The binder covers a long, helical face of its target, an archaeal hydrolase. Leucine, isoleucine, valine and aromatic side chains line this surface, with charged and polar groups among them. The binder, a 75-residue minibinder, lays two helices along it.

Target sequence: MSETEKDELIDAQKQVIGILFEVIKRLQANSDLDEEYFEIVTNKENNETRLNEILNERKENAKIVGRLLEQLEV

Starting binder: MSILERFAELLSDVKELAKAIDEKAVGLQEFTQKARRESRSRRDIRDAIDELRGALEKLEALVVKLLQVLPEEEA

The two are predicted to dock like this:
Amino acid sequence: MSETEKDELIDAQKQVIGILFEVIKRLQANSDLDEEYFEIVTNKENNETRLNEILNERKENAKIVGRLLEQLEV
Amino acid sequence: MSILERFAELLSDVKELAKAIDEKAVGLQEFTQKARRESRSRRDIRDAIDELRGALEKLEALVVKLLQVLPEEEA
Repeated sequence: MSETEKDELIDAQKQVIGILFEVIKRLQANSDLDEEYFEIVTNKENNETRLNEILNERKENAKIVGRLLEQLEV
Repeated sequence: MSILERFAELLSDVKELAKAIDEKAVGLQEFTQKARRESRSRRDIRDAIDELRGALEKLEALVVKLLQVLPEEEA
């Protein structure tokens, strides 16, 4: 394998790692949102605006995760 | 084992775990919304949230290992 081919492979591997960290970031954010949703619901707080915001943000993060995982052929 | 082979094996494990976590996260969202309407056990939902967070910690550790497999030219 030429030196140029090795450099391109390492760059691709670094890109894969970067994508994986972004997936982790988005899933961690959704886990935090799920905890907030659960706390609001179990405390019977009347906060429909915040609940809808959580669901929308969760949807956006899940969409980003889906696109990122497609880049990895998962 | 070569660097390429070690990276490929670890990456395969990472991809499988990432997919499993994504599927669990989708299921947890549906589960939490149903609990609002069906009065499901708070403990069951709390346990599912904690399990997902534990899986995310494992995923992060594996990704760090992937980074450590690369040659030391990363900055």

All structures here, and all effects on binding, come from computation rather than measurement. Each trial mutates the baseline, the best design up to that point.

## Trial 1: Positions 28, 60 and 66

Together, L28V, E60D and L66F seem to hurt predicted binding badly. In the baseline, binder Leu28 rests on target Asp34, Glu60 grazes target Ile24 and Gln28, and Leu66 sits against target Ile17. The variant cannot be placed reliably on the target, so there are no new contacts to read, and this trial cannot separate the mutations.

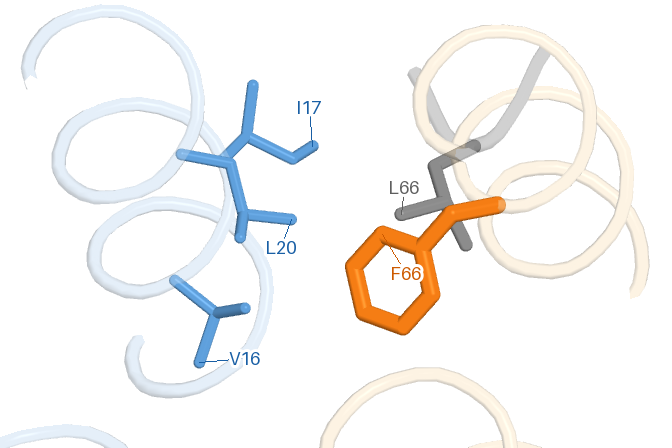
L66F near target Val16, Ile17 and Leu20, with the old side chain gray, the new one orange and target residues blue. Here and below, any dashes link polar atoms that lie close in one sampled model; the description keeps to bonds found in a majority of the models.

## Trial 2: Position 56

Compared with the baseline, L56T is predicted to enhance affinity. Binder Leu56 lies against target Leu27 and Gln28, whereas the smaller threonine only brushes these and Ile24. Nearby, binder Arg53 settles against target Ser31, moving its hydrogen bond to that residue's backbone. Less bulk may let the helix seat more comfortably. L56T is carried forward.

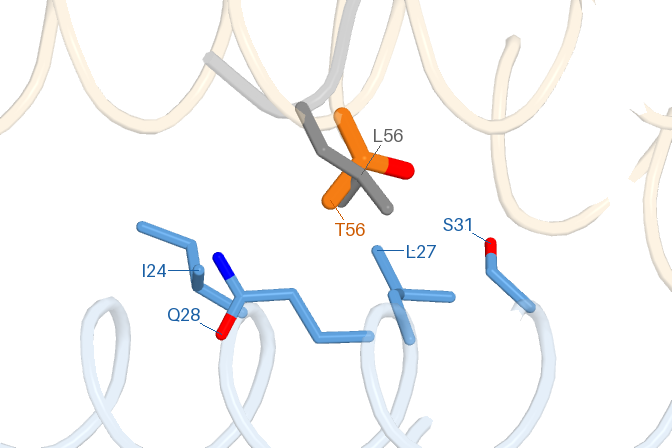
L56T with target Ile24, Leu27, Gln28 and Ser31.

## Trial 3: Position 70

What L70F does, basically, is cut predicted binding sharply. Binder Leu70 reaches target Gln13, Lys14 and Ile17, but phenylalanine keeps only Gln13. Binder Leu66 also loses Ile17, and Asp22 leaves target Val65 and Leu69. The rigid ring probably fits poorly and shifts the binder, so Leu70 stays.

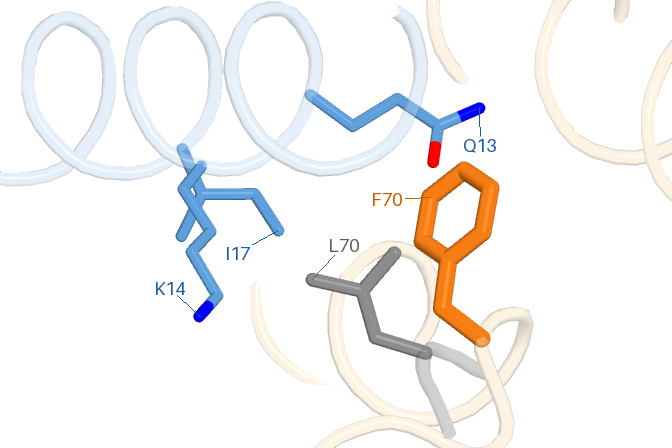
L70F with target Gln13, Lys14 and Ile17.

## Trial 4: Position 66

With L66F alone, affinity is expected to fall steeply. Binder Leu66 lies on target Ile17, and with phenylalanine there the model again finds no dependable arrangement. The ring may be too large for the site. This mutation could account for trial 1, though that does not clear its companions.

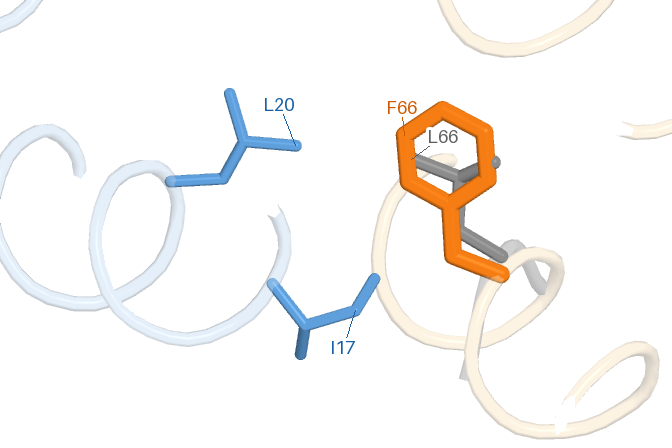
L66F near target Ile17 and Leu20.

## Trial 5: Position 63

Between V63A and the baseline, the advantage in predicted binding goes to the baseline. Binder Val63 nestles among target Leu20, Phe21 and Ile24, while alanine reaches only Phe21. Removing valine's branches presumably leaves this hydrophobic patch underfilled.

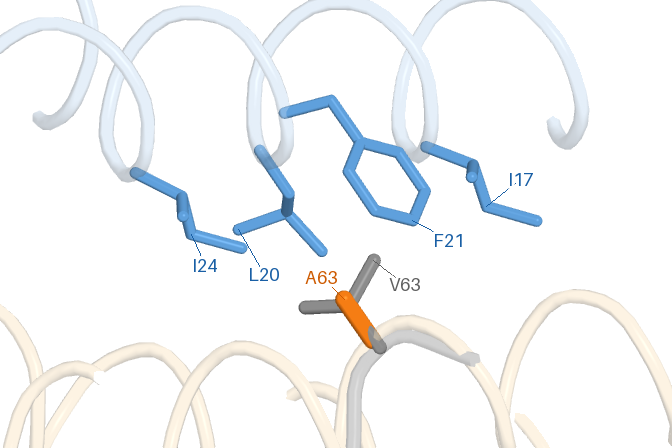
V63A with target Ile17, Leu20, Phe21 and Ile24.

## Trial 6: Position 22

D22H seems to help predicted binding greatly. Binder Asp22 holds a negative charge against the nonpolar Val65 and Leu69 of the target. Histidine keeps both contacts and extends to Ala62 and Gly66, while binder Gln29 gains a hydrogen bond to the backbone of target Leu55. A flat, largely neutral ring plausibly suits this shallow patch better than a carboxylate, which is costly to remove from water. D22H joins the baseline.

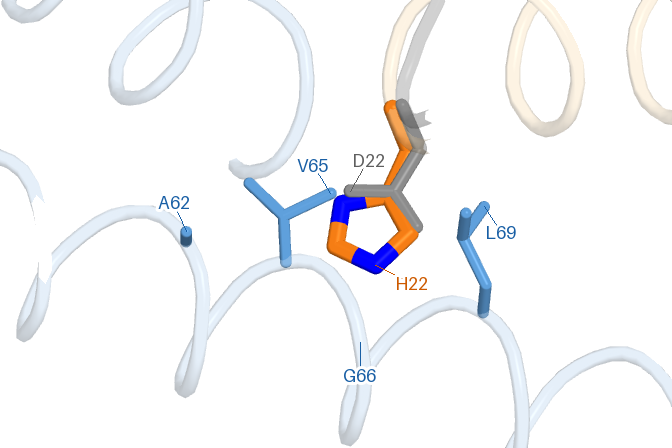
D22H with target Ala62, Val65, Gly66 and Leu69.

## Trial 7: Positions 29, 36 and 63

The combination of Q29W, R36Y and V63I is predicted to reduce affinity greatly. Binder Trp29 lies on target Arg58 and Lys59 but lacks glutamine's hydrogen bond to Leu55. Binder Tyr36 merely skims target Tyr37, giving up arginine's salt bridge to Glu48 and its packing on Val41 and Leu51. Binder Ile63 keeps valine's partners. The lost polar links are the likeliest cause, though no mutation is tested alone.

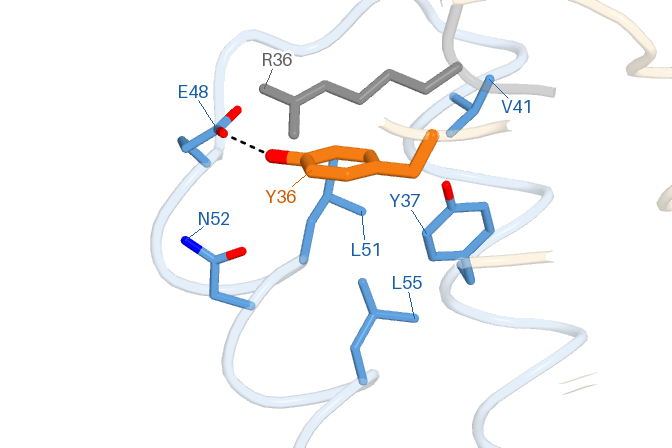
R36Y with target Tyr37, Val41, Glu48, Leu51, Asn52 and Leu55.

## Trial 8: Positions 7, 33 and 68

Taken together, F7W, Q33K and Q68E basically leave modelled binding as it was. At binder position 7, tryptophan keeps target Gln13 and trades Ile17 for Val16. Binder Lys33 leans on target Leu55 as glutamine did, and position 68 has no lasting contact either way. The baseline stands.

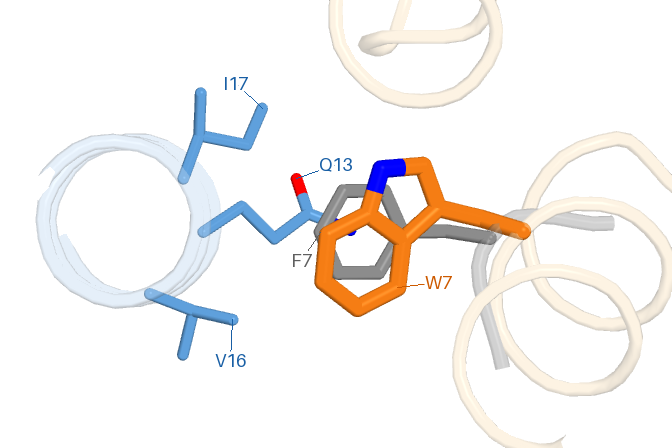
F7W with target Gln13, Val16 and Ile17.

## Trial 9: Position 67

With L67M, predicted affinity stays about where it is. The binder's flexible methionine keeps leucine's contact with target Ile17 and also reaches Phe21. The extra contact brings no evident benefit, and Leu67 is retained.

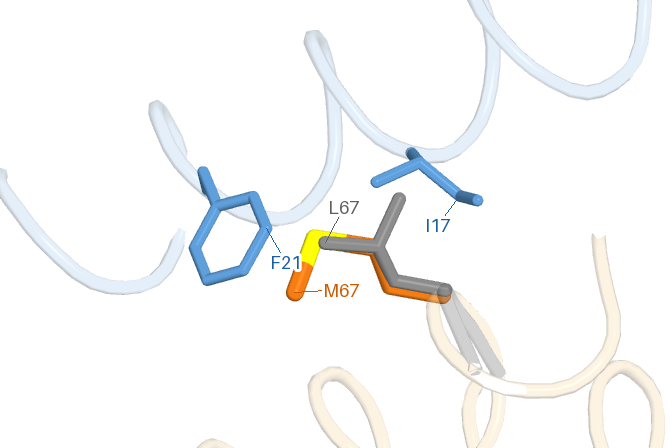
L67M with target Ile17 and Phe21.

## Trial 10: Position 25

A25D against the baseline is roughly a tie in predicted binding. Binder Asp25 keeps alanine's backbone hydrogen bond to target Arg58, adds a salt bridge to it, touches Leu27 and hydrogen-bonds to Asn30. However, it sits near the like charge of target Asp34, and binder His22 loses target Ala62. Gains and costs may cancel, and Ala25 stays.

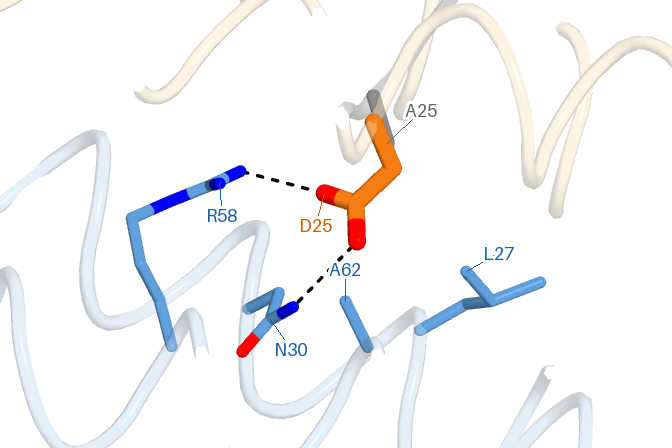
A25D with target Leu27, Asn30, Arg58 and Ala62.

## Trial 11: Position 7

On its own, F7W seems not to matter for predicted binding. The binder's larger ring again stays on target Gln13 and swaps Ile17 for Val16, apparently an even exchange of hydrophobic partners. The baseline is unchanged.

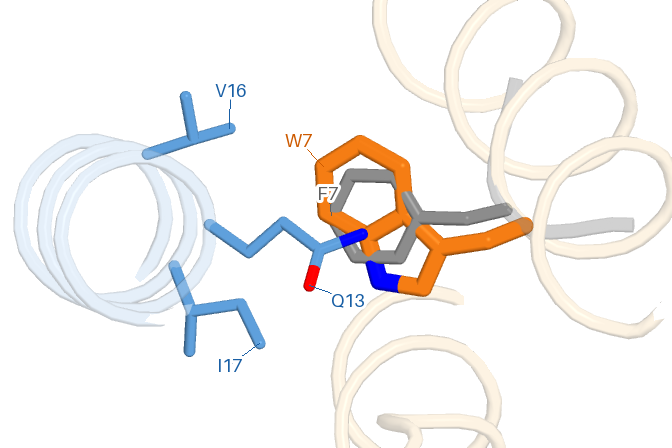
F7W with target Gln13, Val16 and Ile17.

## Trial 12: Position 4

Relative to the baseline, L4I is predicted to preserve affinity. Either isomer at this binder position rests on target Leu9, so the branching appears unimportant. Leu4 remains.

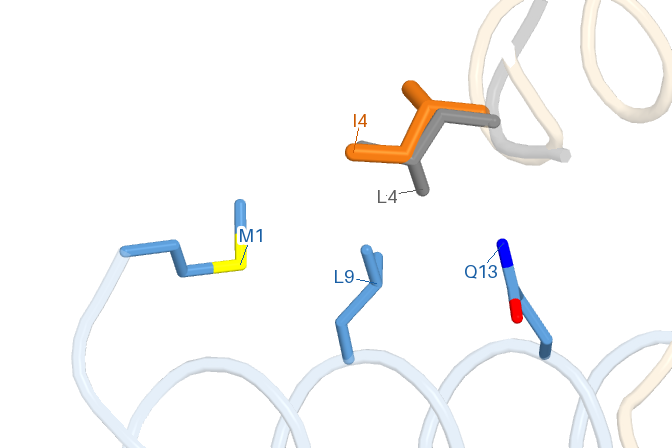
L4I with target Met1, Leu9 and Gln13.

## Trial 13: Positions 7, 30 and 32

What F7W, E30D and T32L do together is boost predicted binding. Binder Thr32 touches only target Tyr37, whereas leucine spans Tyr37, Leu55 and Arg58 and adds a hydrogen bond to Tyr37 involving the backbone. Binder Arg36 leaves target Val41 and gains a hydrogen bond to Asn52. Trp7 repeats its earlier swap, and position 30 stays off the interface. Fuller hydrophobic packing by Leu32 is a plausible explanation, but T32L is never tested alone. All three mutations are carried forward.

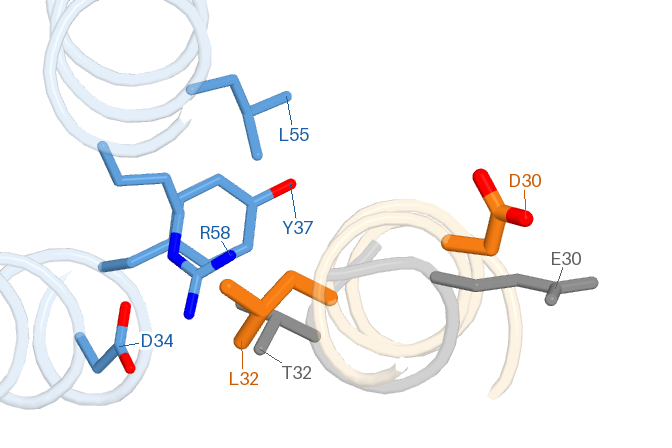
T32L and E30D with target Asp34, Tyr37, Leu55 and Arg58.

## Trial 14: Position 73

With E73Q, affinity is expected to stay put. Neither glutamate nor glutamine at this end of the binder engages the target consistently, so removing the charge probably has little to act on. Glu73 is kept.

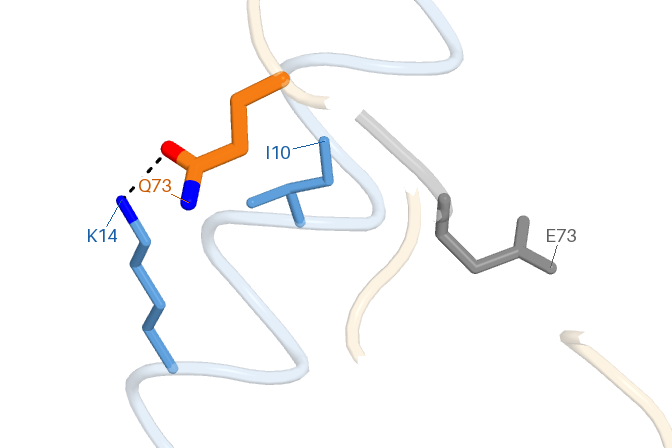
E73Q near target Ile10 and Lys14, with the old binder laid onto the new pose.

## Trial 15: Positions 4, 46 and 56

Set L4H, R46F and T56M against the baseline, and predicted binding favors the baseline. Binder His4 has only a glancing hold on target Leu9 and Gln13. Binder Phe46 stays on target Phe38 but cannot form arginine's salt bridge to Glu35. Binder Met56 presses on target Ile24 and Leu27, and Arg53 loses its hydrogen bond to the target Ser31 backbone. Any of these could contribute.

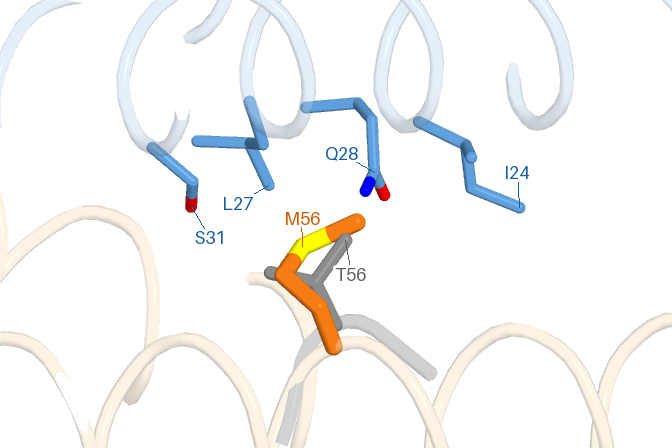
T56M with target Ile24, Leu27, Gln28 and Ser31.

## Trial 16: Positions 15, 36 and 70

As a group, K15P, R36V and L70F seem to hurt predicted binding severely. Binder Pro15 loses lysine's packing and hydrogen bond to target Leu72, and proline tends to disrupt helices. Binder Val36 reaches target Tyr37 but abandons Glu48, Leu51 and Asn52. Binder Phe70 again misses target Ile17. L70F was costly alone, but each mutation's share here is unknown.

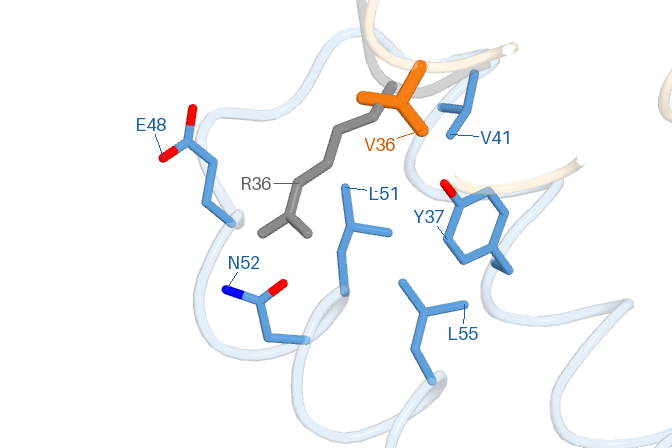
R36V with target Tyr37, Val41, Glu48, Leu51, Asn52 and Leu55.

## Trial 17: Position 56

Compared with the baseline, T56Y is predicted to reduce affinity markedly. The binder's tyrosine lies against target Leu27 and Ser31. Binder Arg53 loses its packing on Ser31, and its hydrogen bond shifts from the backbone to the side chain. As with leucine and methionine, bulk here seems to unsettle the neighboring arginine. Thr56 stays.

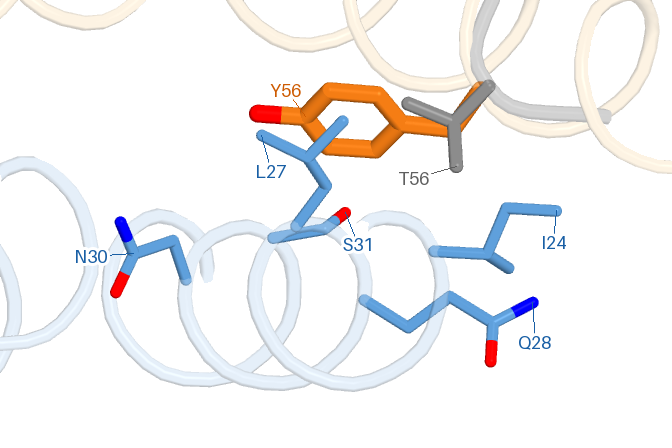
T56Y with target Ile24, Leu27, Gln28, Asn30 and Ser31.

## What this target wants

The best design is that of trial 13, carrying F7W, D22H, E30D, T32L and L56T. Its modelled interface is confident, and it is predicted to bind far better than the starting binder.

Final binder: MSILERWAELLSDVKELAKAIHEKAVGLQDFLQKARRESRSRRDIRDAIDELRGATEKLEALVVKLLQVLPEEEA

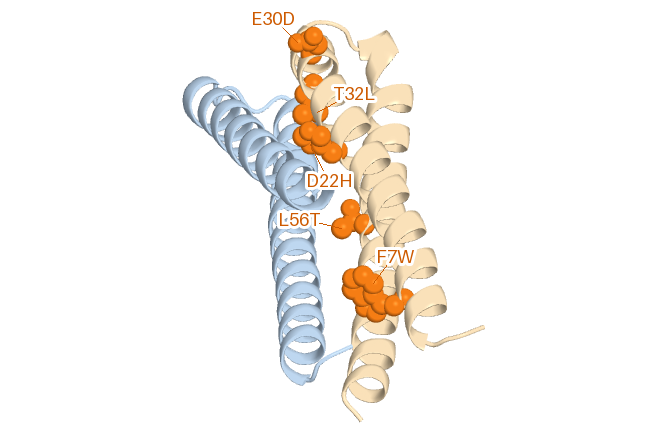
The whole final complex, with the target pale blue, the binder pale orange and side chains that differ from the start as orange spheres.

The predictions favor aliphatic side chains along the target's Ile17, Leu20, Phe21 and Ile24: valine at binder position 63, leucine at 66 and 70, and leucine or methionine at 67. They favor histidine over aspartate at binder position 22, facing target Val65 and Leu69, and a small threonine at 56. Leucine at 32 probably helps beside target Tyr37 and Leu55.

Polar links from binder Lys15, Gln29, Arg36 and Arg46 look worth keeping, particularly the salt bridges to target Glu48 and Glu35, although these residues are only replaced in combinations. Binder positions 4, 7 and 73 tolerate conservative changes. The predictions argue against phenylalanine at 66 or 70, shrinking 63 to alanine, and bulk at 56.